Side-chain swaps in a nanobody against a Chryseobacterium immunity protein

The nanobody covered a surface of helices and loops on an Immunity protein 35 domain-containing protein from Chryseobacterium, where aromatic and aliphatic side chains lay among lysines and acidic residues. All structures and binding outcomes described here were computed, not measured.

Target sequence: MLSENEIINVAKTYLAAIEKKVGEPLILPQELMIKKKYGIYFIYHSKKYWETKDWEEKLLGNAPFLVESKSGKIIEFGTSRGIDFYIEEYEAGRLPDMPRLSDFQ

Starting nanobody sequence: QVQLVQSGGGLVQAGGSLRLSCAASVRISSLIEMGWYRQAPGKQRELVADITRNGTTDYADSGKGRFTISRDNAKNTVYLQMNRLKPEDTAVYYCHADDGNGNTPFAWGQGTQVTVSS

This is the structural model for those sequences.
Amino acid sequence: MLSENEIINVAKTYLAAIEKKVGEPLILPQELMIKKKYGIYFIYHSKKYWETKDWEEKLLGNAPFLVESKSGKIIEFGTSRGIDFYIEEYEAGRLPDMPRLSDFQ
Amino acid sequence: QVQLVQSGGGLVQAGGSLRLSCAASVRISSLIEMGWYRQAPGKQRELVADITRNGTTDYADSGKGRFTISRDNAKNTVYLQMNRLKPEDTAVYYCHADDGNGNTPFAWGQGTQVTVSS
């Protein structure tokens, strides 16, 4: 079982890879974390948007993701539905297996 | 798409109070943030107050200590209580919401005029 800090570190490493692809600084706001017994859901934003609240700086295409507490497995969700939909699908076992971060490299 | 319907607003004398309301077409507990921006004539739309899913609030300095954002999940409504209003608070107030899907910018309400007379 990973600790909360270990889970957050996994998420930060994953975000760094996304940051490279997107080409701008990103942030994982702590107030947007959704903590479960089995892991933490993360929602990320453009750092500029989050720090300035300039609505025109809001990033699009930022899919939420889960880091599982048992293994540190990352599950990336889609962008067509709100986070509660994906939580419900995950907890019901209706989402397909998702590749790990290492599988993208 | 989230639909937001605003109510409240109007004309008030300086020192008075108003409560703005914003009702959502979806459960607001499913939204990652809601809040208020305002736009005065000739100015850019600026943050007033924001509340996240976990209840964390953020206020612009201009309203800090005078404005309170809150929500009622049962009524799918977020509120902005505006006290000790000043003529400088005169603007169109827009509520906004983000459901965290990353597909769209904010959902915006239709706007409500707040006018504070001296």

Residues were numbered sequentially along each chain, not by an antibody scheme. The binder initially engaged through its three binding loops (CDR1 to CDR3) and part of its framework. Each step was made on the best design so far.

D58E+P105I gave a predicted binding strength far below that of the starting design. Binder Asp58 in CDR2 had grazed target Lys53, and Pro105 in CDR3 had rested on target Leu60. The variant could not be placed reliably; losing the rigid proline may have loosened CDR3, but neither swap was tested alone.

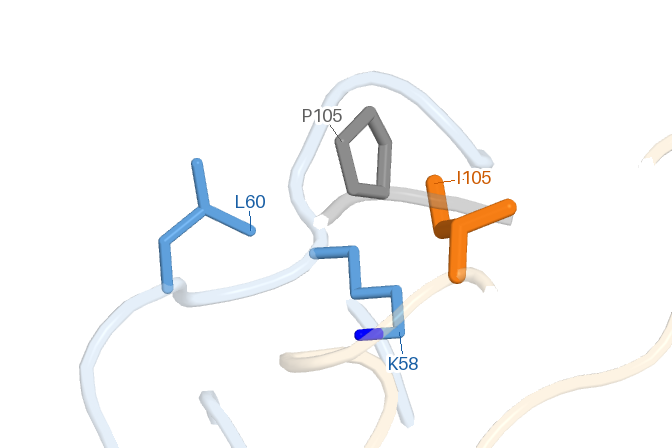
P105I overlaid on the earlier pose near target Lys58 and Leu60, with the old side chain gray, the new one orange and target residues blue. These views use one predicted model apiece and draw its polar contacts as dashes; the text goes by what most predictions agree on, which may be fewer bonds.

The binder bearing S29L was predicted to engage the target far less tightly than the starting design. Its CDR1 Ser29 had only brushed target Asp84, and no dependable pose emerged with leucine. So marginal a contact did not explain the loss.

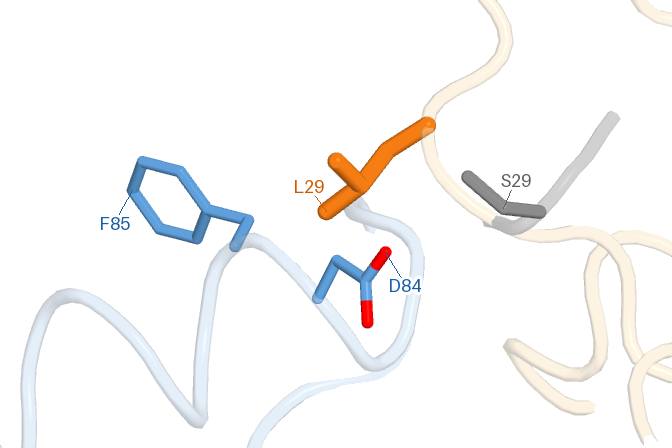
S29L overlaid on the earlier pose near target Asp84 and Phe85.

Following I32V+R53V, much weaker binding was expected. Binder Ile32 in CDR1 had lain against target Leu32 and Ile43, while Arg53 in CDR2 had touched target Ile34 and formed a salt bridge with Asp84. The new pose was uncertain, but valines would offer less hydrophobic reach and no charge.

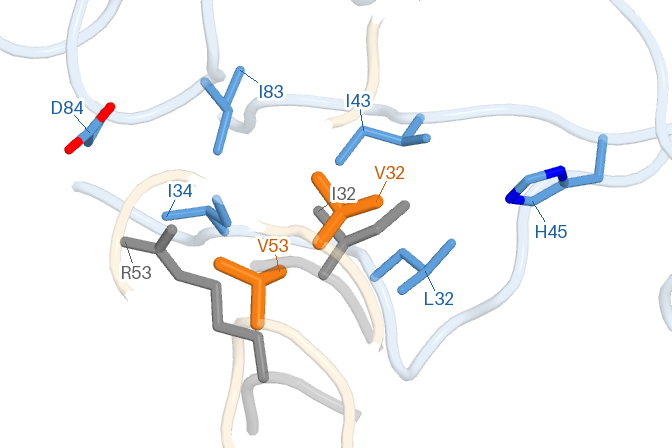
I32V+R53V near target Leu32, Ile34, Ile43 and Asp84.

Computed binding strength for D98F+T104S was far lower. In CDR3, Asp98 had formed a salt bridge with target Lys58, and Thr104 had skimmed target Lys58 and Leu60. Removal of the charge pair was a plausible cause, although no reliable pose was available to support it.

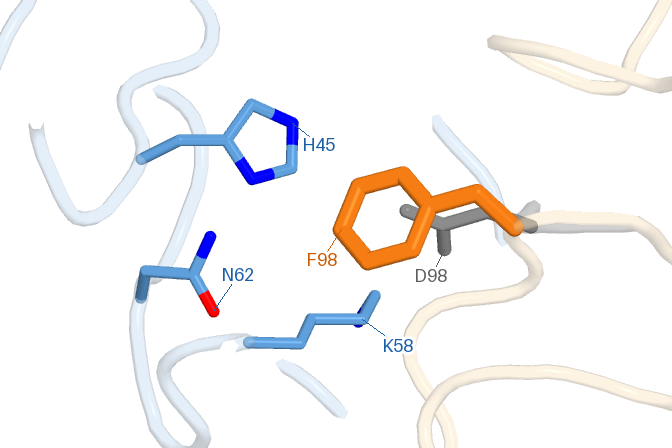
D98F overlaid on the earlier pose near target His45, Lys58 and Asn62.

With N54G+F106P, the binder was modelled as engaging far less tightly. Its CDR2 Asn54 had hydrogen-bonded to the backbone of target Glu31, and its CDR3 Phe106 had nestled among target Tyr49, Trp55 and Lys58. The variant found no clear pose, and probably neither replacement could reproduce those contacts.

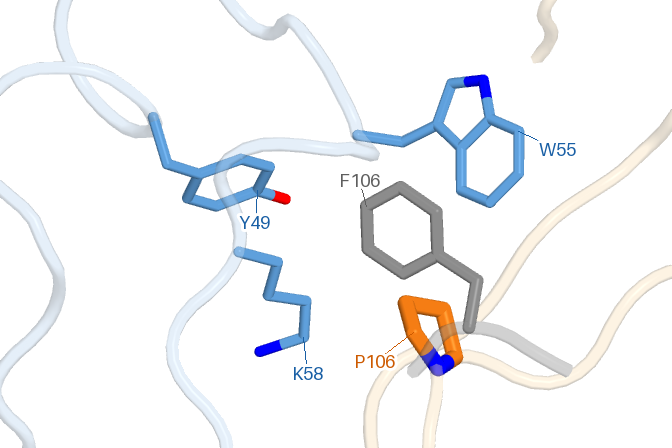
F106P near target Tyr49, Trp55 and Lys58.

After T104S+F106D, the target was again predicted to be bound much worse, with the binder's placement unresolved. Binder Thr104 had made little contact, whereas aspartate at 106 replaced a ring beside target aromatics with a charge. Both losses involving Phe106 suggested that the ring mattered, though neither isolated it.

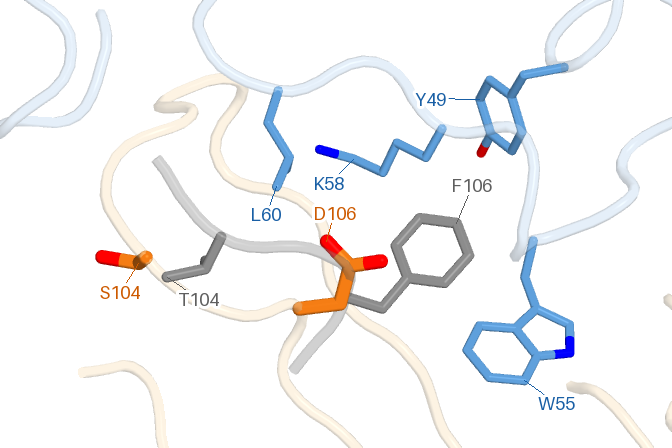
T104S+F106D overlaid on the earlier pose near target Tyr49, Trp55, Lys58 and Leu60.

Predicted binding strength for S30A+R53H fell far below that of the starting design. Binder Ser30 and Arg53 had both met target Asp84. No trustworthy pose was obtained, but histidine, shorter and mostly neutral, was unlikely to preserve the arginine's salt bridge.

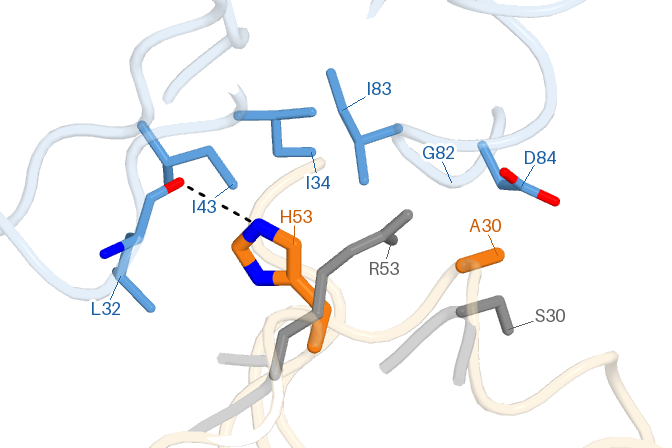
S30A+R53H near target Ile34 and Asp84.

The binder bearing I32L+N103H was predicted to engage more tightly and became the best design so far. Its Leu32 kept the contact with target Ile43 but not with target Leu32, and its His103, like the asparagine before it, grazed target Leu60. Binder Glu33 gained contact with target Trp50, and binder Pro105 with target Trp55 and Lys58. Other contacts lapsed, including the salt bridge from binder Asp50 to target Lys53. The benefit may have come from this wider repacking.

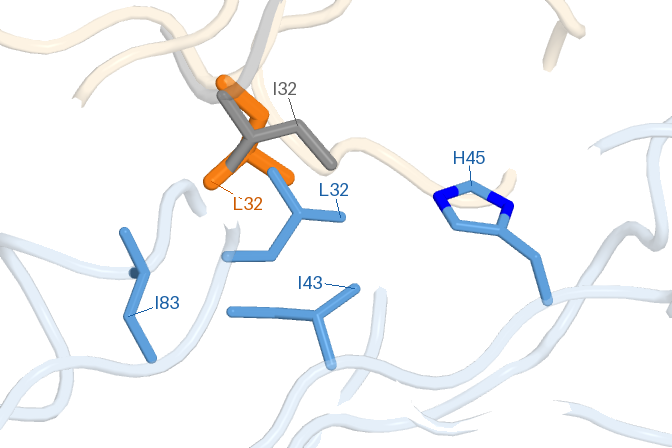
I32L near target Leu32 and Ile43.

Following L32I+G102F, binding was expected to be far worse than for this new best design. Binder Ile32 recovered its former contacts. In CDR3, Phe102 kept the glycine's backbone hydrogen bond to target Thr79, added one to Gly61 and pressed against target Ile43, Asn62 and Pro64. However, binder Glu33 and Pro105 lost target Trp50 and Trp55, respectively, so the added bulk may have come at a cost elsewhere.

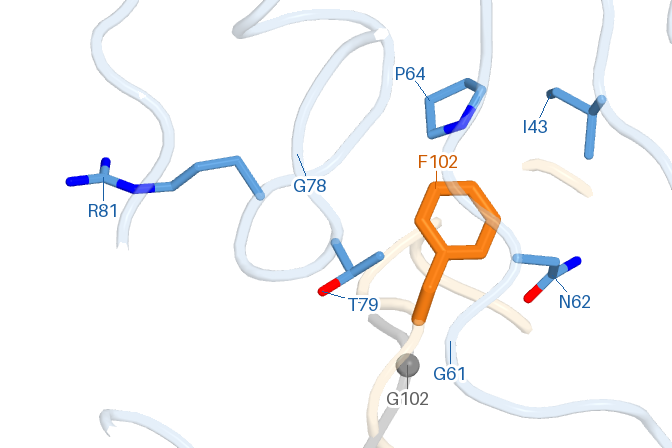
G102F near target Ile43, Gly61, Asn62, Pro64 and Thr79.

Modelled binding strength for D58Y+G102D was much lower. The pose shifted: binder residue 58 moved from the edge of target Lys53 onto Arg81, and binder Asp102 held no steady contact where glycine had bonded to target Thr79. CDR2 also lost contacts with target Leu32 and Ile34. Either swap could have driven the shift.

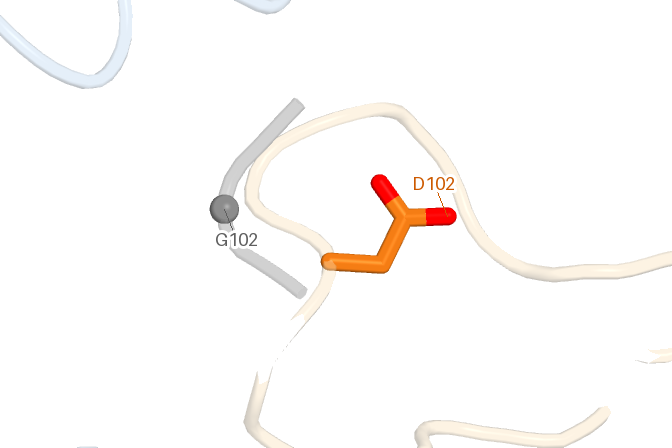
G102D with the old binder overlaid on the new pose and no target residue close enough to draw.

With S30T+D58H, the binder was computed to engage more tightly, and both swaps were carried forward. Its Thr30 settled against target Asp84, which serine had only brushed. Its His58 hydrogen-bonded to target Glu31 and lay against Lys53, and the salt bridge from binder Asp50 returned. Histidine can donate a hydrogen bond to glutamate, which may have suited this site better than a second acid, but the credit could not be divided.

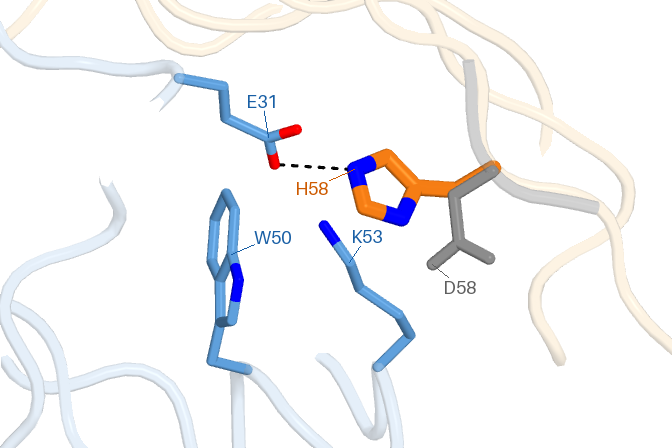
D58H near target Glu31, Trp50 and Lys53.

After T30G+G102V, the target was predicted to be bound far worse. Binder Gly30 only skimmed target Ile83 and Asp84, giving up the threonine's packing. Binder Val102 retained the backbone bonds to target Gly61 and Thr79 but put a branched, nonpolar group against those loops. Either change might have been costly.

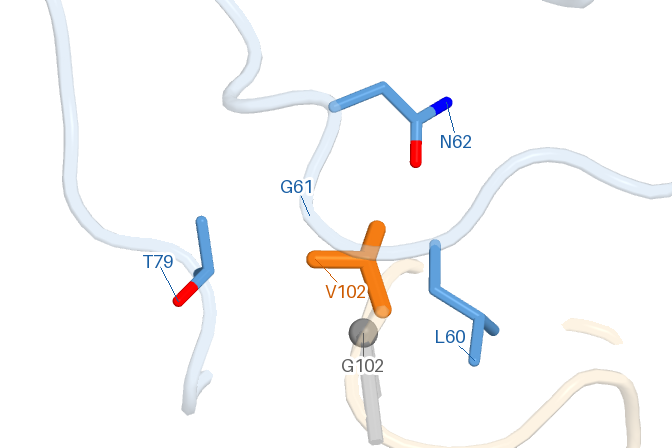
G102V near target Gly61, Asn62 and Thr79.

Binding strength for T56K+D98Q was computed to be far lower. In CDR2, Lys56 touched target Glu31 as threonine had, without forming a salt bridge. Binder Gln98 reduced the salt bridge with target Lys58 to a hydrogen bond, and CDR3 rearranged its backbone contacts. This agreed with the earlier suggestion that an acid suited position 98.

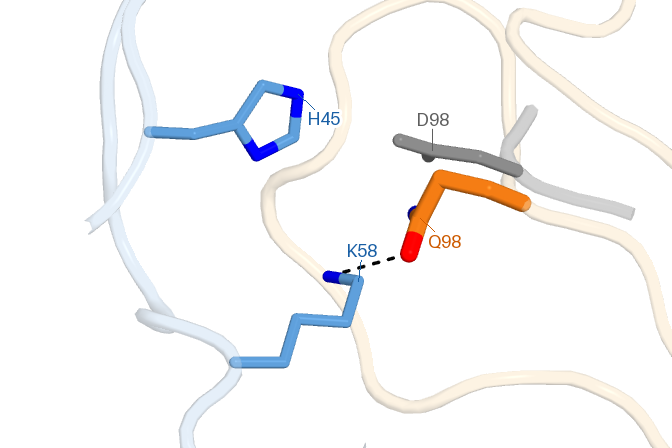
D98Q near target His45 and Lys58.

The binder bearing D50L was predicted to engage far less tightly. Its CDR2 Leu50 still touched target Lys53 but could not pair with the charge, and binder Glu33 also lost its salt bridge to that lysine and its contact with target Trp50. New CDR3 hydrogen bonds did not compensate. This single swap suggested that the lysine needed acidic partners.

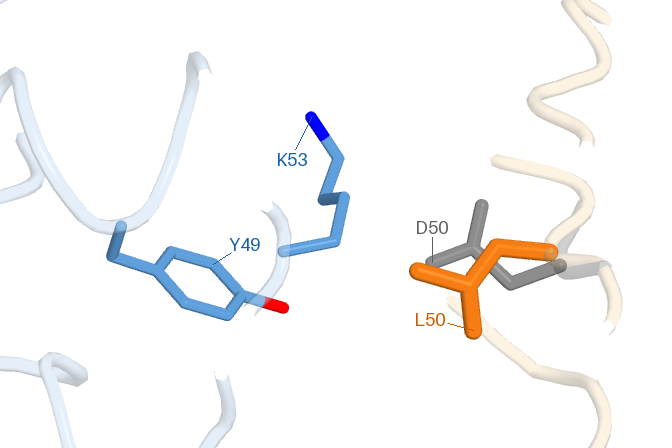
D50L near target Tyr49 and Lys53.

Following G102S, better binding was expected, and the variant became the best design so far. Binder Ser102 kept the glycine's backbone bonds and added side-chain hydrogen bonds to the backbone of target Gly61, Asn62 and Thr79. Binder His103 also bonded to target Thr79, while binder Asn101 and framework Arg45 reached target Ser80 and Trp55, respectively. A small hydroxyl apparently satisfied the target's loop backbone without crowding it.

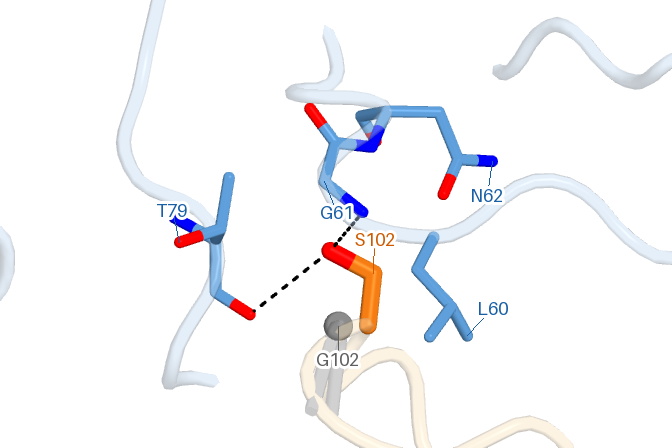
G102S near target Gly61, Asn62 and Thr79.

Predicted binding strength for L32F+S102T was far below that of the serine design. Binder Phe32 spread beyond target Ile43 to Leu32, Ile34 and Ile83. Binder Thr102 kept the backbone pairing but lost the side-chain bonds to target Gly61 and Asn62, perhaps because its methyl group reoriented the hydroxyl.

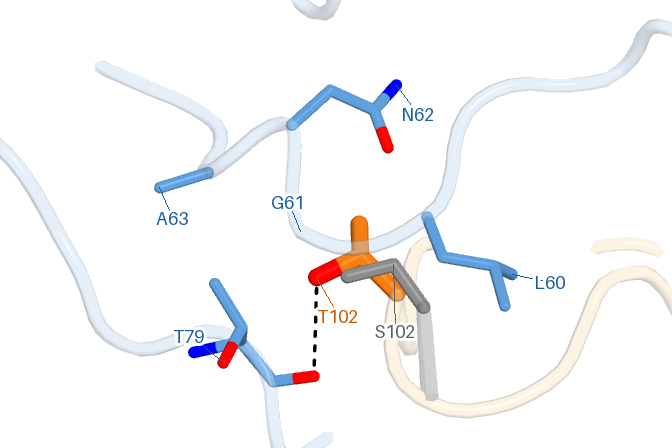
S102T near target Gly61, Asn62 and Thr79.

With T56D+S102D, the binder was modelled as engaging much less tightly. Its Asp56 brought a like charge close to target Glu31. Its Asp102 held target Thr79 but lost Gly61 and Asn62, and neighboring His103 let go of target Thr79 and Ser80. Both repulsion and lost hydrogen bonds may have contributed.

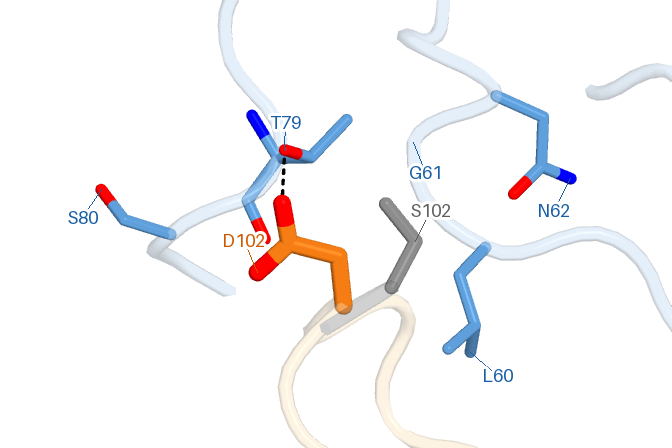
S102D near target Gly61, Asn62, Thr79 and Ser80.

After R53E+S102R, far worse binding was predicted, and no convincing pose was found. Binder Glu53 reversed the charge that had paired with target Asp84, and arginine was probably too large for the site that binder Ser102 had occupied.

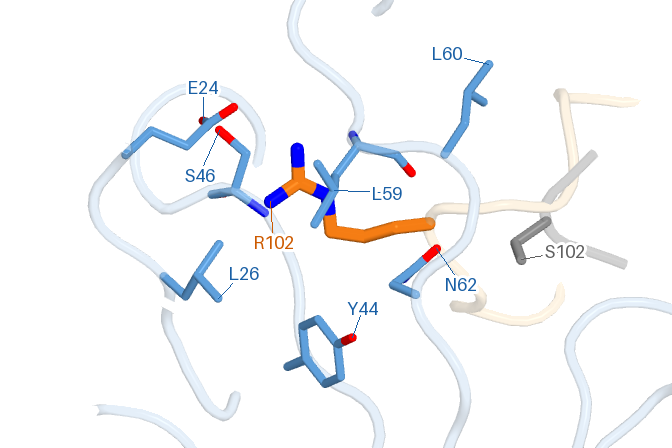
S102R overlaid on the earlier pose near target Tyr44, Leu60 and Asn62.

Computed binding strength for L32F alone was lower than for the best design so far. The ring again touched more of the target's hydrophobic patch than leucine had, but binder Asn54 and Ser102 lost side-chain bonds to the backbone of target Glu31 and Thr79, respectively. Extra bulk may have nudged the loops out of position. The loss was smaller than with L32F+S102T, implying that threonine had carried its own cost.

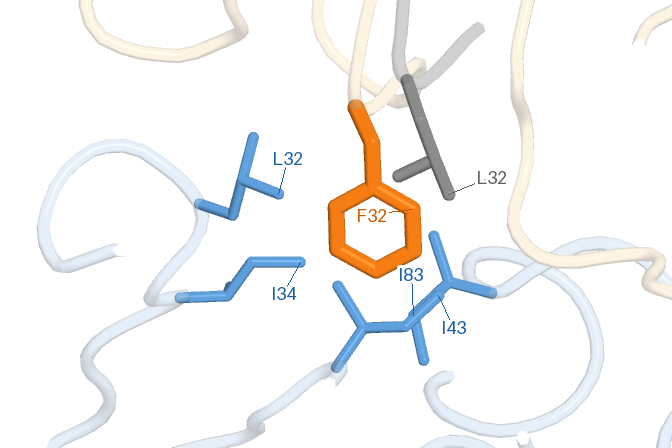
L32F near target Leu32, Ile34, Ile43 and Ile83.

The best design overall carried S30T+I32L+D58H+G102S+N103H. It was predicted to bind far better than the starting nanobody, and its interface was modelled with confidence.

Final nanobody sequence: QVQLVQSGGGLVQAGGSLRLSCAASVRISTLLEMGWYRQAPGKQRELVADITRNGTTHYADSGKGRFTISRDNAKNTVYLQMNRLKPEDTAVYYCHADDGNSHTPFAWGQGTQVTVSS

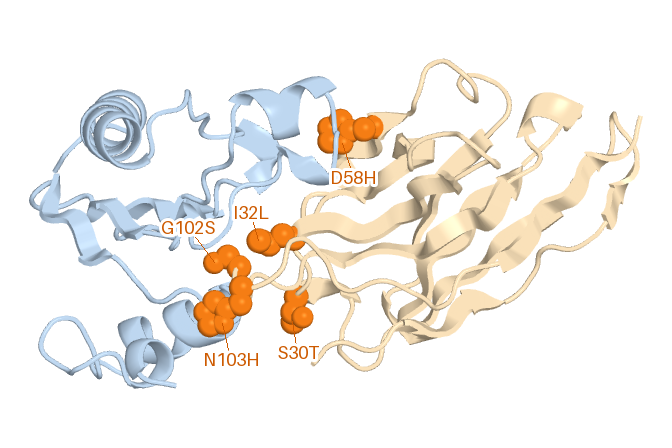
The final complex, with the target pale blue, the binder pale orange and side chains that differ from the start as orange spheres.

The predictions favored a binder with complementary charges: Glu33 and Asp50 facing target Lys53, Asp98 facing target Lys58, and Arg53 facing target Asp84. Binder Tyr37, Pro105, Phe106 and Trp108 supplied ring surfaces around target Trp55. Single swaps supported an acid at binder position 50, leucine over phenylalanine at 32, and serine at 102 to bond with the target's loop backbone, whereas Thr30, His58 and His103 were supported only in pairs. The predictions disfavored leucine at 29 and, mostly on the evidence of paired swaps, broken salt bridges, loss of binder Phe106, an acid beside target Glu31 and side chains larger than serine at 102. Added bulk was not favored merely because it touched more of the target.